# Fitting a minibinder to a mixed surface on CTP synthase

How can a small protein cover a patch of nonpolar side chains while also accommodating the charges scattered around it? That is the problem posed by this site on CTP synthase (glutamine hydrolyzing) from the Patescibacteria group, where helices and loops bring aromatic, aliphatic and charged groups close together. Burying nonpolar surface is generally favorable, but a polar group that gives up its water needs a partner in return.

The target sequence, which may be one domain of the enzyme: MIILNDFSTSVRKAFTEIDSDWEDYQGLVVCGTHSPHFLDIPGQIDMLKGFRESGRPALGICFGLQLMAIECAKNVYGDKIATSEELDDRGSFIVVKLPKLHIGLFDGESYWNNYEVIPEFIEMMKRDIFTDKYFGVQFHPEYQSSKLSPHPVLKQFLEVCKTGNVE

The starting minibinder, 66 residues long: SRPELIKSMMKLRGELGIDVPGRDVYKLMAKIRDAESKEEILELIKNNPNFGDHLDEFREVVESYQ

Predicted structure:
């Protein structure tokens, strides 16, 4: 298992509470961050591309979903200058700044984002890209996960990584 | 596949220098993704204020698509 951007360790903790063998499973998780300027963003996008093309499990959380969107816009839909308003001053903005910080509990899910993937593109990803093995969420499932009540997104993703792991 | 059509259209958009906000582009592409025929796709392009002036170029891409 490869986990990127889990600086608080919240995703690692949640996985350990669900299945203590999670490190042995093959998959990728790209977690949320509010400080992307220290990250190797091109490297994370290339890793997402590699997992998508090889059919290996990957989960994008918040910022990680936004990188999935940029990768797919470039490599599936041919938008070579696709980017985020958080990352660049110019380009084709697949990810846009919200007028107000989206923070709190909405429909049972924890949100903490200043940026979002444009809705028209998310709908295309749901139809053409997302599977039970390869998907993303804008909310933070790790904020609502506990040992007694694991978040279903994290539990389902680990099960996919476990059942798909033959090497 | 519909993603391959969209990829070809996005390549042509770049070659033609169609410089519009990403959301306006993807409003069109999402409708094209859901269209049931090539005729419907060509009508969506024709009626789009940013793409409609290039209908003849886009027609070639749409008609060659399987």
């Amino acid at each position: 298992m490869i986990i990127l951007n889990d600086f608080s360790t919240s995703v690692r903790k949640a996985f350990t509470e669900i299945d203590s063998d999670w490190e042995d499973y093959q998959g990728l998780v790209v977690c949320g961050t509010h400080s992307p300027h220290f990250l190797d963003i091109p490297g994370q996008i290339d890793m997402l591309k590699g997992f998508r093309e090889s059919g290996r499990p990957a989960l994008g959380i918040c910022f990680g979903l936004q990188l999935m969107a940029i990768e797919c816009a470039k490599n599936v839909y041919g938008d070579k200058i696709a980017t985020s308003e958080e990352l660049d001053d110019r380009g084709s903005f697949i990810v846009v700044k919200l007028p107000k910080l989206h923070i709190g509990l909405f429909d049972g899910e924890s949100y903490w984002n200043n940026y979002e993937v444009i809705p028209e593109f998310i709908e295309m990803m749901k139809r053409d890209i997302f599977t039970d093995k390869y998907f993303g969420v804008q909310f933070h499932p790790e904020y609502q996960s506990s040992k007694l009540s694991p978040h279903p997104v994290l539990k389902q993703f680990l099960e996919v990584c476990k059942t798909g792991n033959v090497e | 596949s519909r993603p391959e059509l969209i990829k070809s259209m996005m390549k042509l958009r770049g070659e033609l220098g169609i410089d519009v906000p990403g959301r306006d582009v993807y409003k069109l592409m999402a409708k094209i993704r859901d269209a049931e025929s090539k005729e419907e796709i060509l009508e969506l392009i024709k009626n789009n204020p940013n793409f409609g002036d290039h209908l003849d170029e886009f027609r070639e891409v749409v008609e060659s698509y399987q």

All structures here come from models, and every effect on binding is computed from them rather than measured.

The binder faces the target with its first and second helices. Each mutant is compared with the parent, meaning the best design up to that point. Replacements are always in the binder, and all target residues discussed have numbers above 70.

## 1. R to K at position 33

The binder's R33, in helix 2, rests against the target's D128 and forms a salt bridge with it. Can another positive side chain do the same job?

Computed binding goes down, and arginine stays. K33 keeps the salt bridge but lies against target M124 and R127, while binder P3 loses touch with D128. Charge alone seems insufficient, perhaps because lysine lacks arginine's broad hydrogen-bonding head.

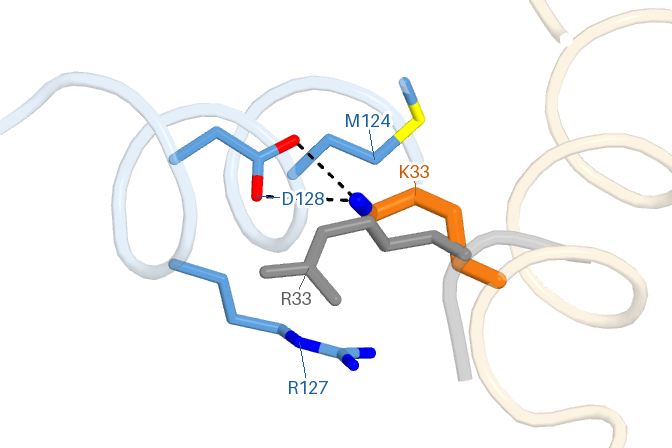
R to K at position 33, with the old side chain in gray, the new one in orange, and target M124, R127 and D128 in blue. Only one of the repeated predictions is pictured each time, with dashes for its possible hydrogen bonds; only those that persist from model to model count as bonds in the text.

## 2. P to Q at position 3

Near the start of helix 1, the binder's P3 sits against target Y77 and D128. What happens when its compact ring becomes a flexible polar chain?

The mutant comes out behind in the prediction and is dropped. Q3 only grazes target V76, Y77, D128 and I129. Proline probably offers a close, rigid fit that glutamine cannot reproduce.

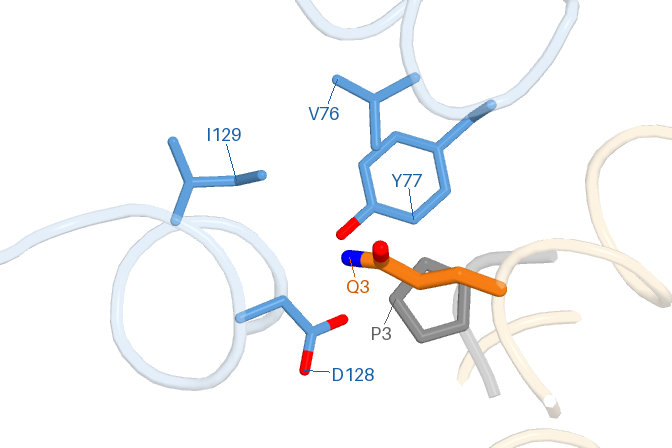
P to Q at position 3, beside target V76, Y77, D128 and I129.

## 3. R to K at position 23

In helix 2, binder R23 lies along target P119 and E120 and pairs with the charge of E120. How does lysine fare here?

Predicted binding is essentially unchanged, and the parent is kept. K23 gives up those contacts and merely brushes target I118. The salt bridge apparently adds little, as is common where water competes for both partners.

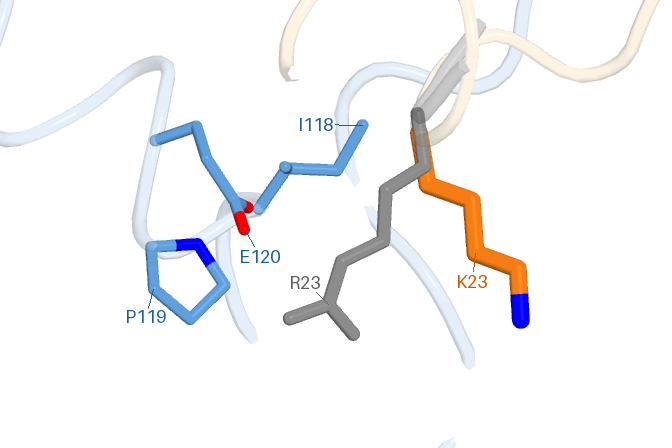
R to K at position 23, with target I118, P119 and E120.

## 4. E to K at position 15

The binder's E15, in helix 1, has no lasting contact with the target. Does reversing its charge matter?

The prediction stays about level, so glutamate remains. K15 finds no steady partner either. Elsewhere, binder R33 comes near the like-charged target R127 without evident cost. Position 15 probably lies too far from the interface to have much influence.

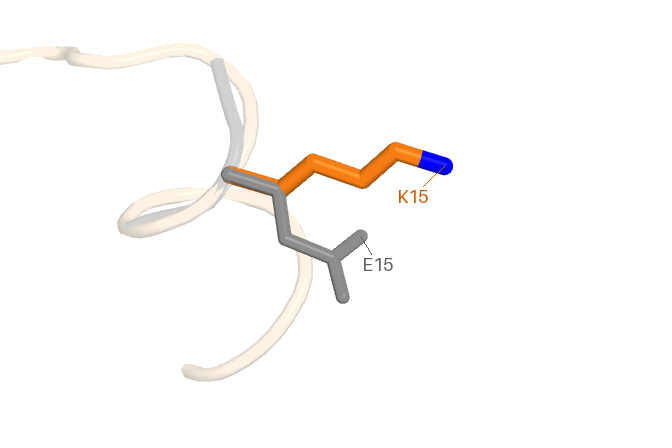
E to K at position 15, with no target residue near enough to draw.

## 5. G to H at position 14

Binder G14, also in helix 1, has no side chain and no consistent contact with the target. What does an imidazole ring do in its place?

The modelled interface improves, and this mutant becomes the parent. H14 forms a hydrogen bond with target D79 and leans on I81, while binder K7 gains contact with target G78. The likely benefit is that helix 1 now covers more of this target loop.

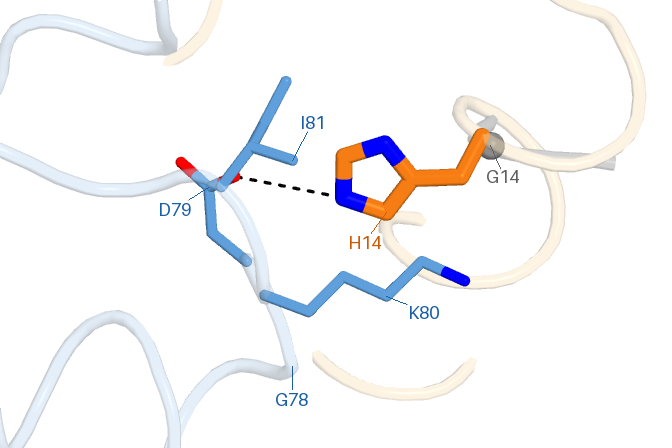
G to H at position 14, next to target G78, D79, K80 and I81.

## 6. R to K at position 33

With H14 in place, binder R33 still touches target D128 and pairs with its charge. How does lysine behave in this parent?

Predicted binding is reduced again, and the replacement is discarded. K33 retains the salt bridge and touches target M124, but sits close to the positive R127. Binder H14 switches its hydrogen bond from target D79 to the backbone of G78, while binder P3 and K7 lose contact with Y77 and G78, respectively. Both charge repulsion and a shifted helix 1 may contribute.

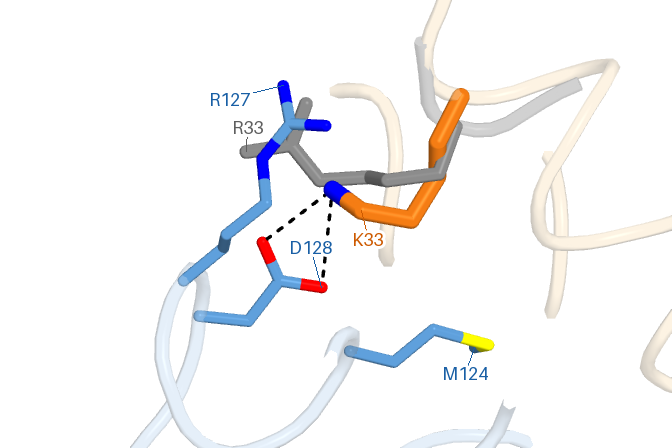
R to K at position 33, among target M124, R127 and D128.

## 7. K to S at position 7

The binder's K7 reaches from helix 1 across target Y77 and G78. Does the length of this side chain matter?

Computed binding hardly moves, and the parent keeps lysine. S7 still touches Y77, though no longer G78. This suggests that neither the long chain nor its charge is essential here.

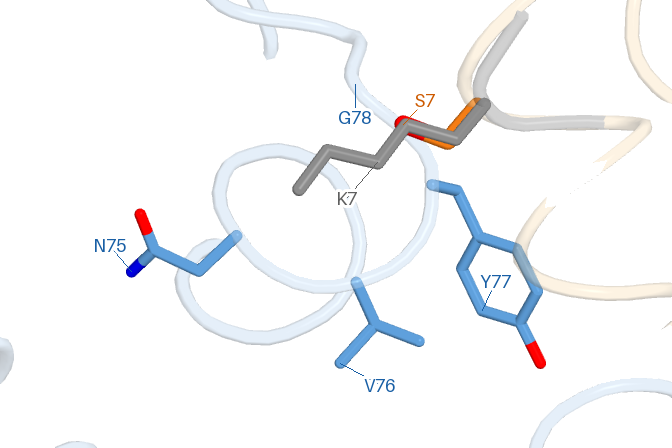
K to S at position 7, with target N75, V76, Y77 and G78.

## 8. P to H at position 3

Binder P3 nestles against target Y77 and D128. Can an aromatic ring stand in for the proline ring?

The mutant falls far behind in the prediction and is set aside. H3 contacts target V76 and Y77 but not D128. Simply touching the tyrosine appears inadequate, and proline's shape or its restraint on the backbone may be what counts.

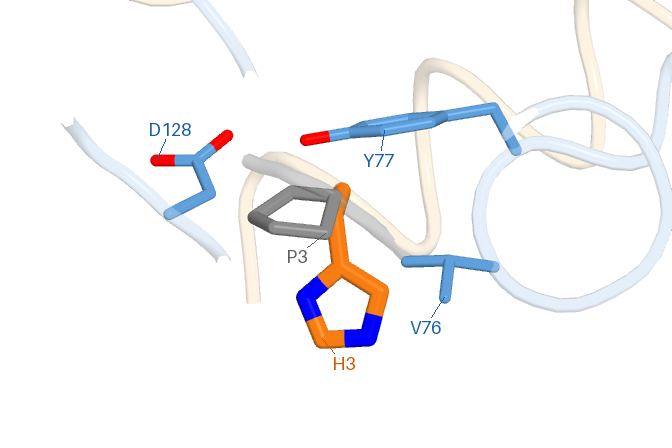
P to H at position 3, near target V76, Y77 and D128.

## 9. P to S at position 3

The parent still holds P3 against target Y77 and D128. What about serine, which is closer to proline in size?

Computed binding goes down sharply, so proline is retained. S3 makes only glancing contact with target V76 and Y77. Since small and larger replacements all fare worse, bulk alone is an unlikely cause, and the loss of proline's rigid, nonpolar ring is a better explanation.

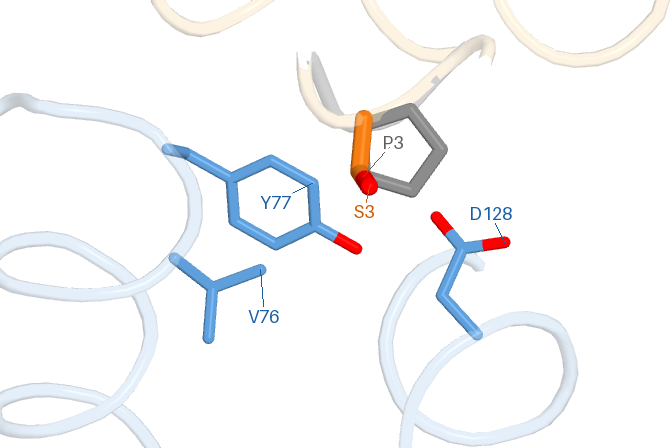
P to S at position 3, shown with target V76, Y77 and D128.

## 10. Y to I at position 26

From helix 2, binder Y26 fits among target D79, I94, I118, F121 and M124, and forms a hydrogen bond with D79. Does a branched aliphatic side chain suit this largely nonpolar pocket?

The modelled interface deteriorates badly, and tyrosine stays. I26 touches target I94, I118, E120 and F121 but misses D79 and M124. Binder H14 also lets go of D79 and I81, and binder K7 of G78. Isoleucine is probably too short to span the pocket, with consequences that spread to helix 1.

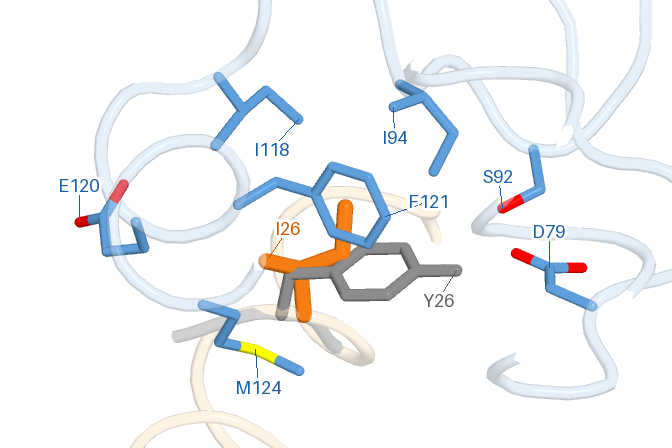
Y to I at position 26, with target residues including D79, I94, I118, F121 and M124.

## 11. Y to F at position 26

Binder Y26 places its ring among target I94, I118, F121 and M124 and hydrogen-bonds to D79. What if only the hydroxyl is removed?

Predicted binding is reduced, though less than with isoleucine, and the parent stands. F26 contacts target A73, D79, I94 and F121, but neither it nor binder H14 hydrogen-bonds to D79. Along helix 2, R23 moves its salt bridge from target E120 to E85, A30 meets E120, and M29 leaves M124. The ring seems to preserve part of the fit, although in this parent it settles differently without the hydroxyl.

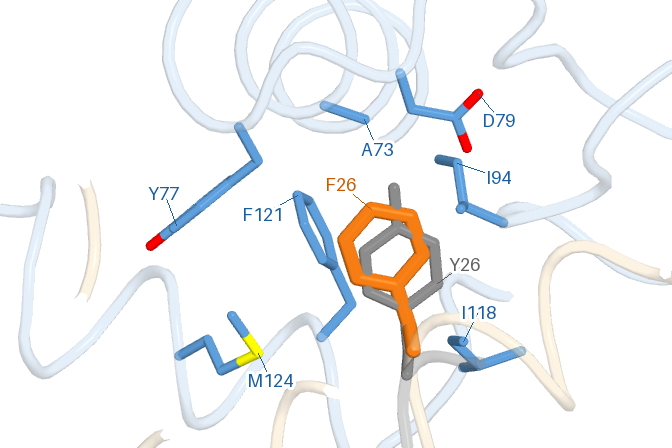
Y to F at position 26, with target residues including A73, D79, I94 and F121.

## 12. G to A at position 22

In helix 2, binder G22 only skims target S92, F93 and I118. What is the effect of adding a methyl group?

Computed binding goes up, and A22 joins H14 in the parent. Alanine rests against S92 and F93, probably filling a small gap, and it may also steady the helix. The gain comes even though binder H14 loses its hydrogen bond to target D79, so that bond looks dispensable.

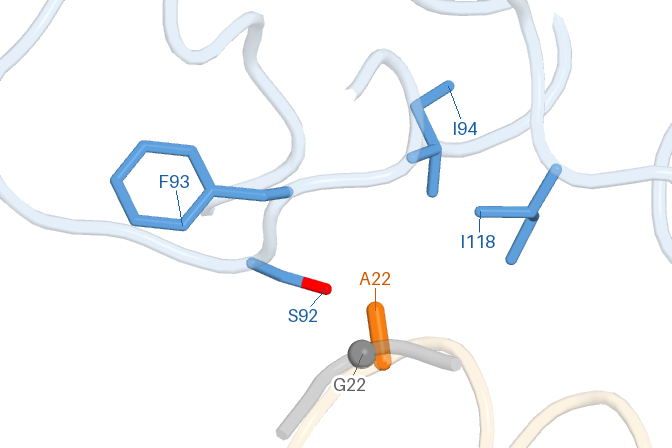
G to A at position 22, facing target S92, F93, I94 and I118.

## 13. Y to F at position 26

Now a helical turn from A22, binder Y26 still hydrogen-bonds to target D79 and contacts I94, I118, F121 and M124. What does removing the hydroxyl do in this setting?

This time predicted binding is about unchanged, and the parent keeps tyrosine. F26 lies against target Y77, I94, I118 and F121, while binder A22 loses contact with F93. The hydroxyl's value seems to depend on its surroundings, though the contacts do not clearly show why.

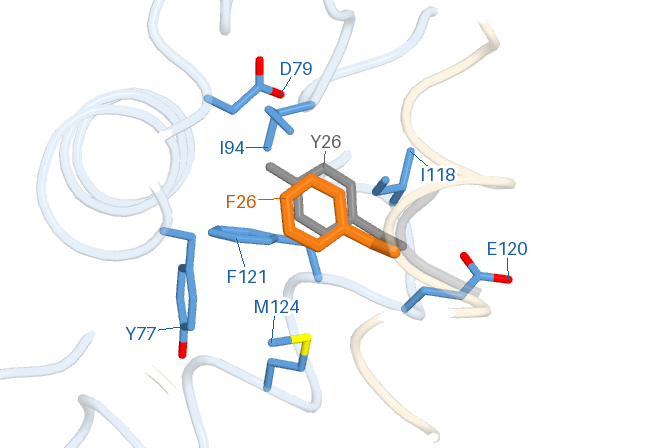
Y to F at position 26, with target residues including Y77, D79, I94, I118 and F121.

## 14. R to Q at position 33

Binder R33 continues to lie against target D128 in a salt bridge. Can a neutral amide take its place?

The mutant comes out roughly even in the prediction and is not adopted. Q33 touches target M124 and R127, hydrogen-bonds to D128 and the backbone of M124, and makes a backbone hydrogen bond with R127. Binder P3 slips off target Y77. The new hydrogen bonds plausibly make up for the salt bridge, so a versatile polar head may matter more than charge.

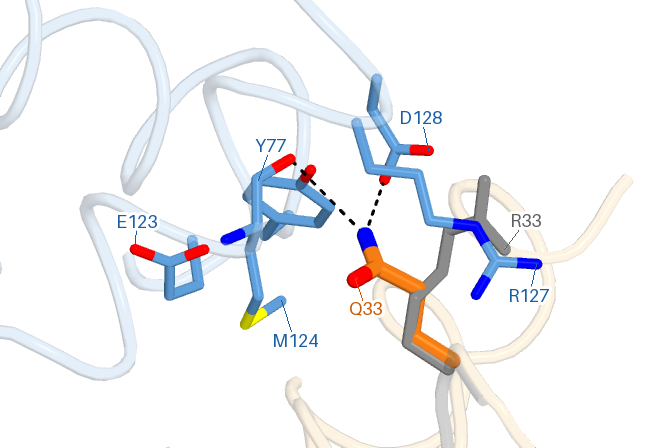
R to Q at position 33, with target Y77, E123, M124, R127 and D128.

## 15. A to L at position 30

The binder's A30, in helix 2, touches only target M124. How does the site respond to a larger nonpolar side chain?

Predicted binding is improved, and L30 is carried forward with H14 and A22. Leucine spreads over target E120, E123, M124 and R127. Binder R33 and D34 also settle against R127, and binder I6 against M124. Leucine probably gains by covering both the methionine and the hydrocarbon stems of its charged neighbors.

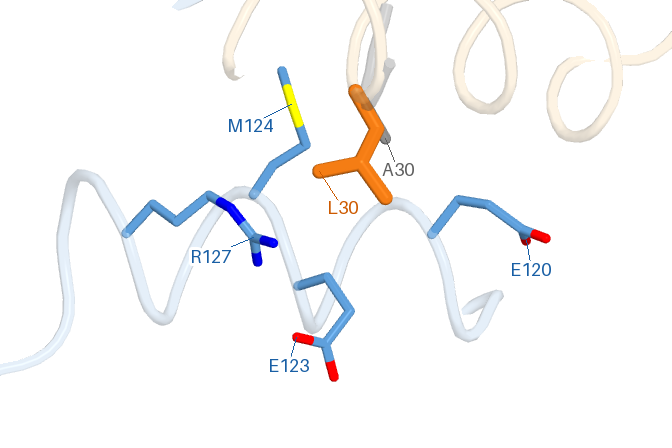
A to L at position 30, opposite target E120, E123, M124 and R127.

## 16. R to P at position 13

Binder R13 extends from helix 1 to form a salt bridge with target D79. What does proline do at this point in the helix?

The modelled interface deteriorates, and arginine is kept. P13 has no steady target contact, although binder R23 gains one with I118. The missing salt bridge may be responsible, or the strain proline usually causes inside a helix, and this mutant cannot separate the two.

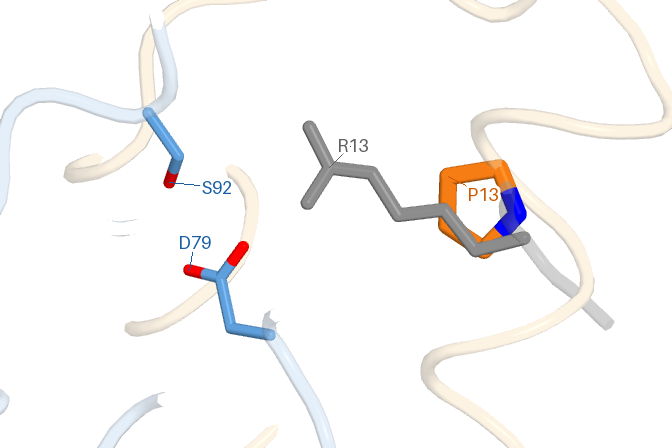
R to P at position 13, with target D79 and S92.

## 17. R to W at position 33

Binder R33 now lies against both R127 and D128 of the target, keeping its salt bridge to D128. Is a broad aromatic surface a match for this spot?

Tryptophan comes out behind in the prediction and is not kept. W33 covers target M124, R127 and D128 without a polar bond. Binder I6 loses M124, and binder K7 moves onto target V76, giving up G78 and a hydrogen bond to the backbone of N75. The bulky ring likely leaves D128 without a partner and nudges helix 1.

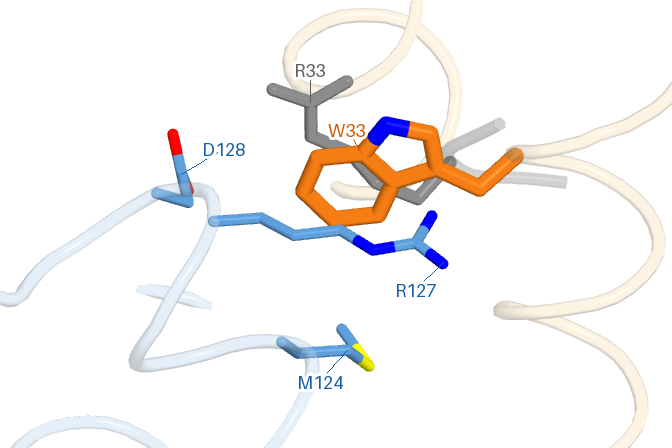
R to W at position 33, beside target M124, R127 and D128.

## 18. R to Q at position 23

Binder R23 still runs along target P119 and E120, salt-bridged to the latter. What happens when its charge is removed?

Computed binding holds about steady, and the parent remains. Q23 touches E120 and forms a hydrogen bond with it. Together with the lysine result, this suggests that position 23 does not depend on its salt bridge.

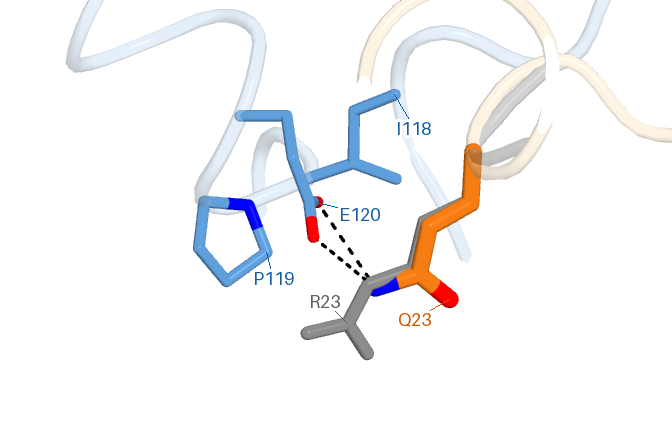
R to Q at position 23, near target I118, P119 and E120.

## The resulting design and what the target asks of it

The best design combines G to H at position 14, G to A at position 22 and A to L at position 30. In the prediction, it comes out far ahead of the starting binder, and its interface is modelled with confidence.

Its sequence: SRPELIKSMMKLRHELGIDVPARDVYKLMLKIRDAESKEEILELIKNNPNFGDHLDEFREVVESYQ

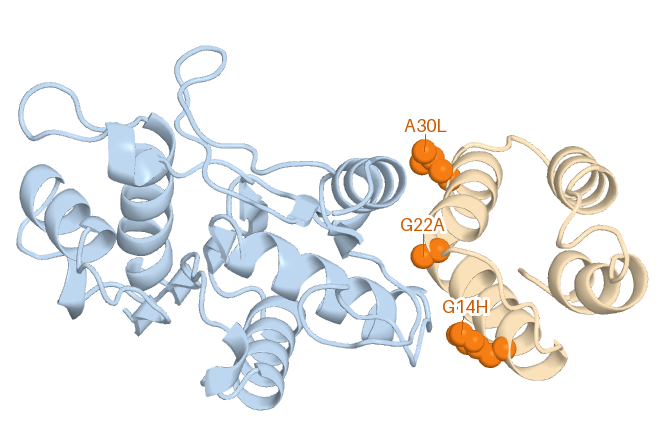
The whole final complex, with the target in pale blue, the binder in pale orange, and the changed side chains H14, A22 and L30 as orange spheres.

The predictions favor a binder anchored by proline at position 3, against target Y77 and D128, and by an aromatic ring at position 26, among target I94, I118 and F121. Tyrosine is the safer ring, since phenylalanine matches it only once A22 is present. Around these anchors, the models reward added contact where small residues leave room: histidine at 14 against target I81, alanine at 22 against S92 and F93, and leucine at 30 over M124 and its neighbors. Binder I6, M10 and M29 also supply nonpolar contact, but their importance is untested.

Among the polar positions, the predictions favor arginine over proline at 13, facing target D79, and arginine or glutamine at 33, facing D128. Positions 7, 15 and 23 tolerate the replacements tried. For good predicted binding, avoid exchanging P3 for a polar residue, shortening position 26 to isoleucine, putting proline within helix 1 at position 13, or placing lysine or tryptophan at position 33.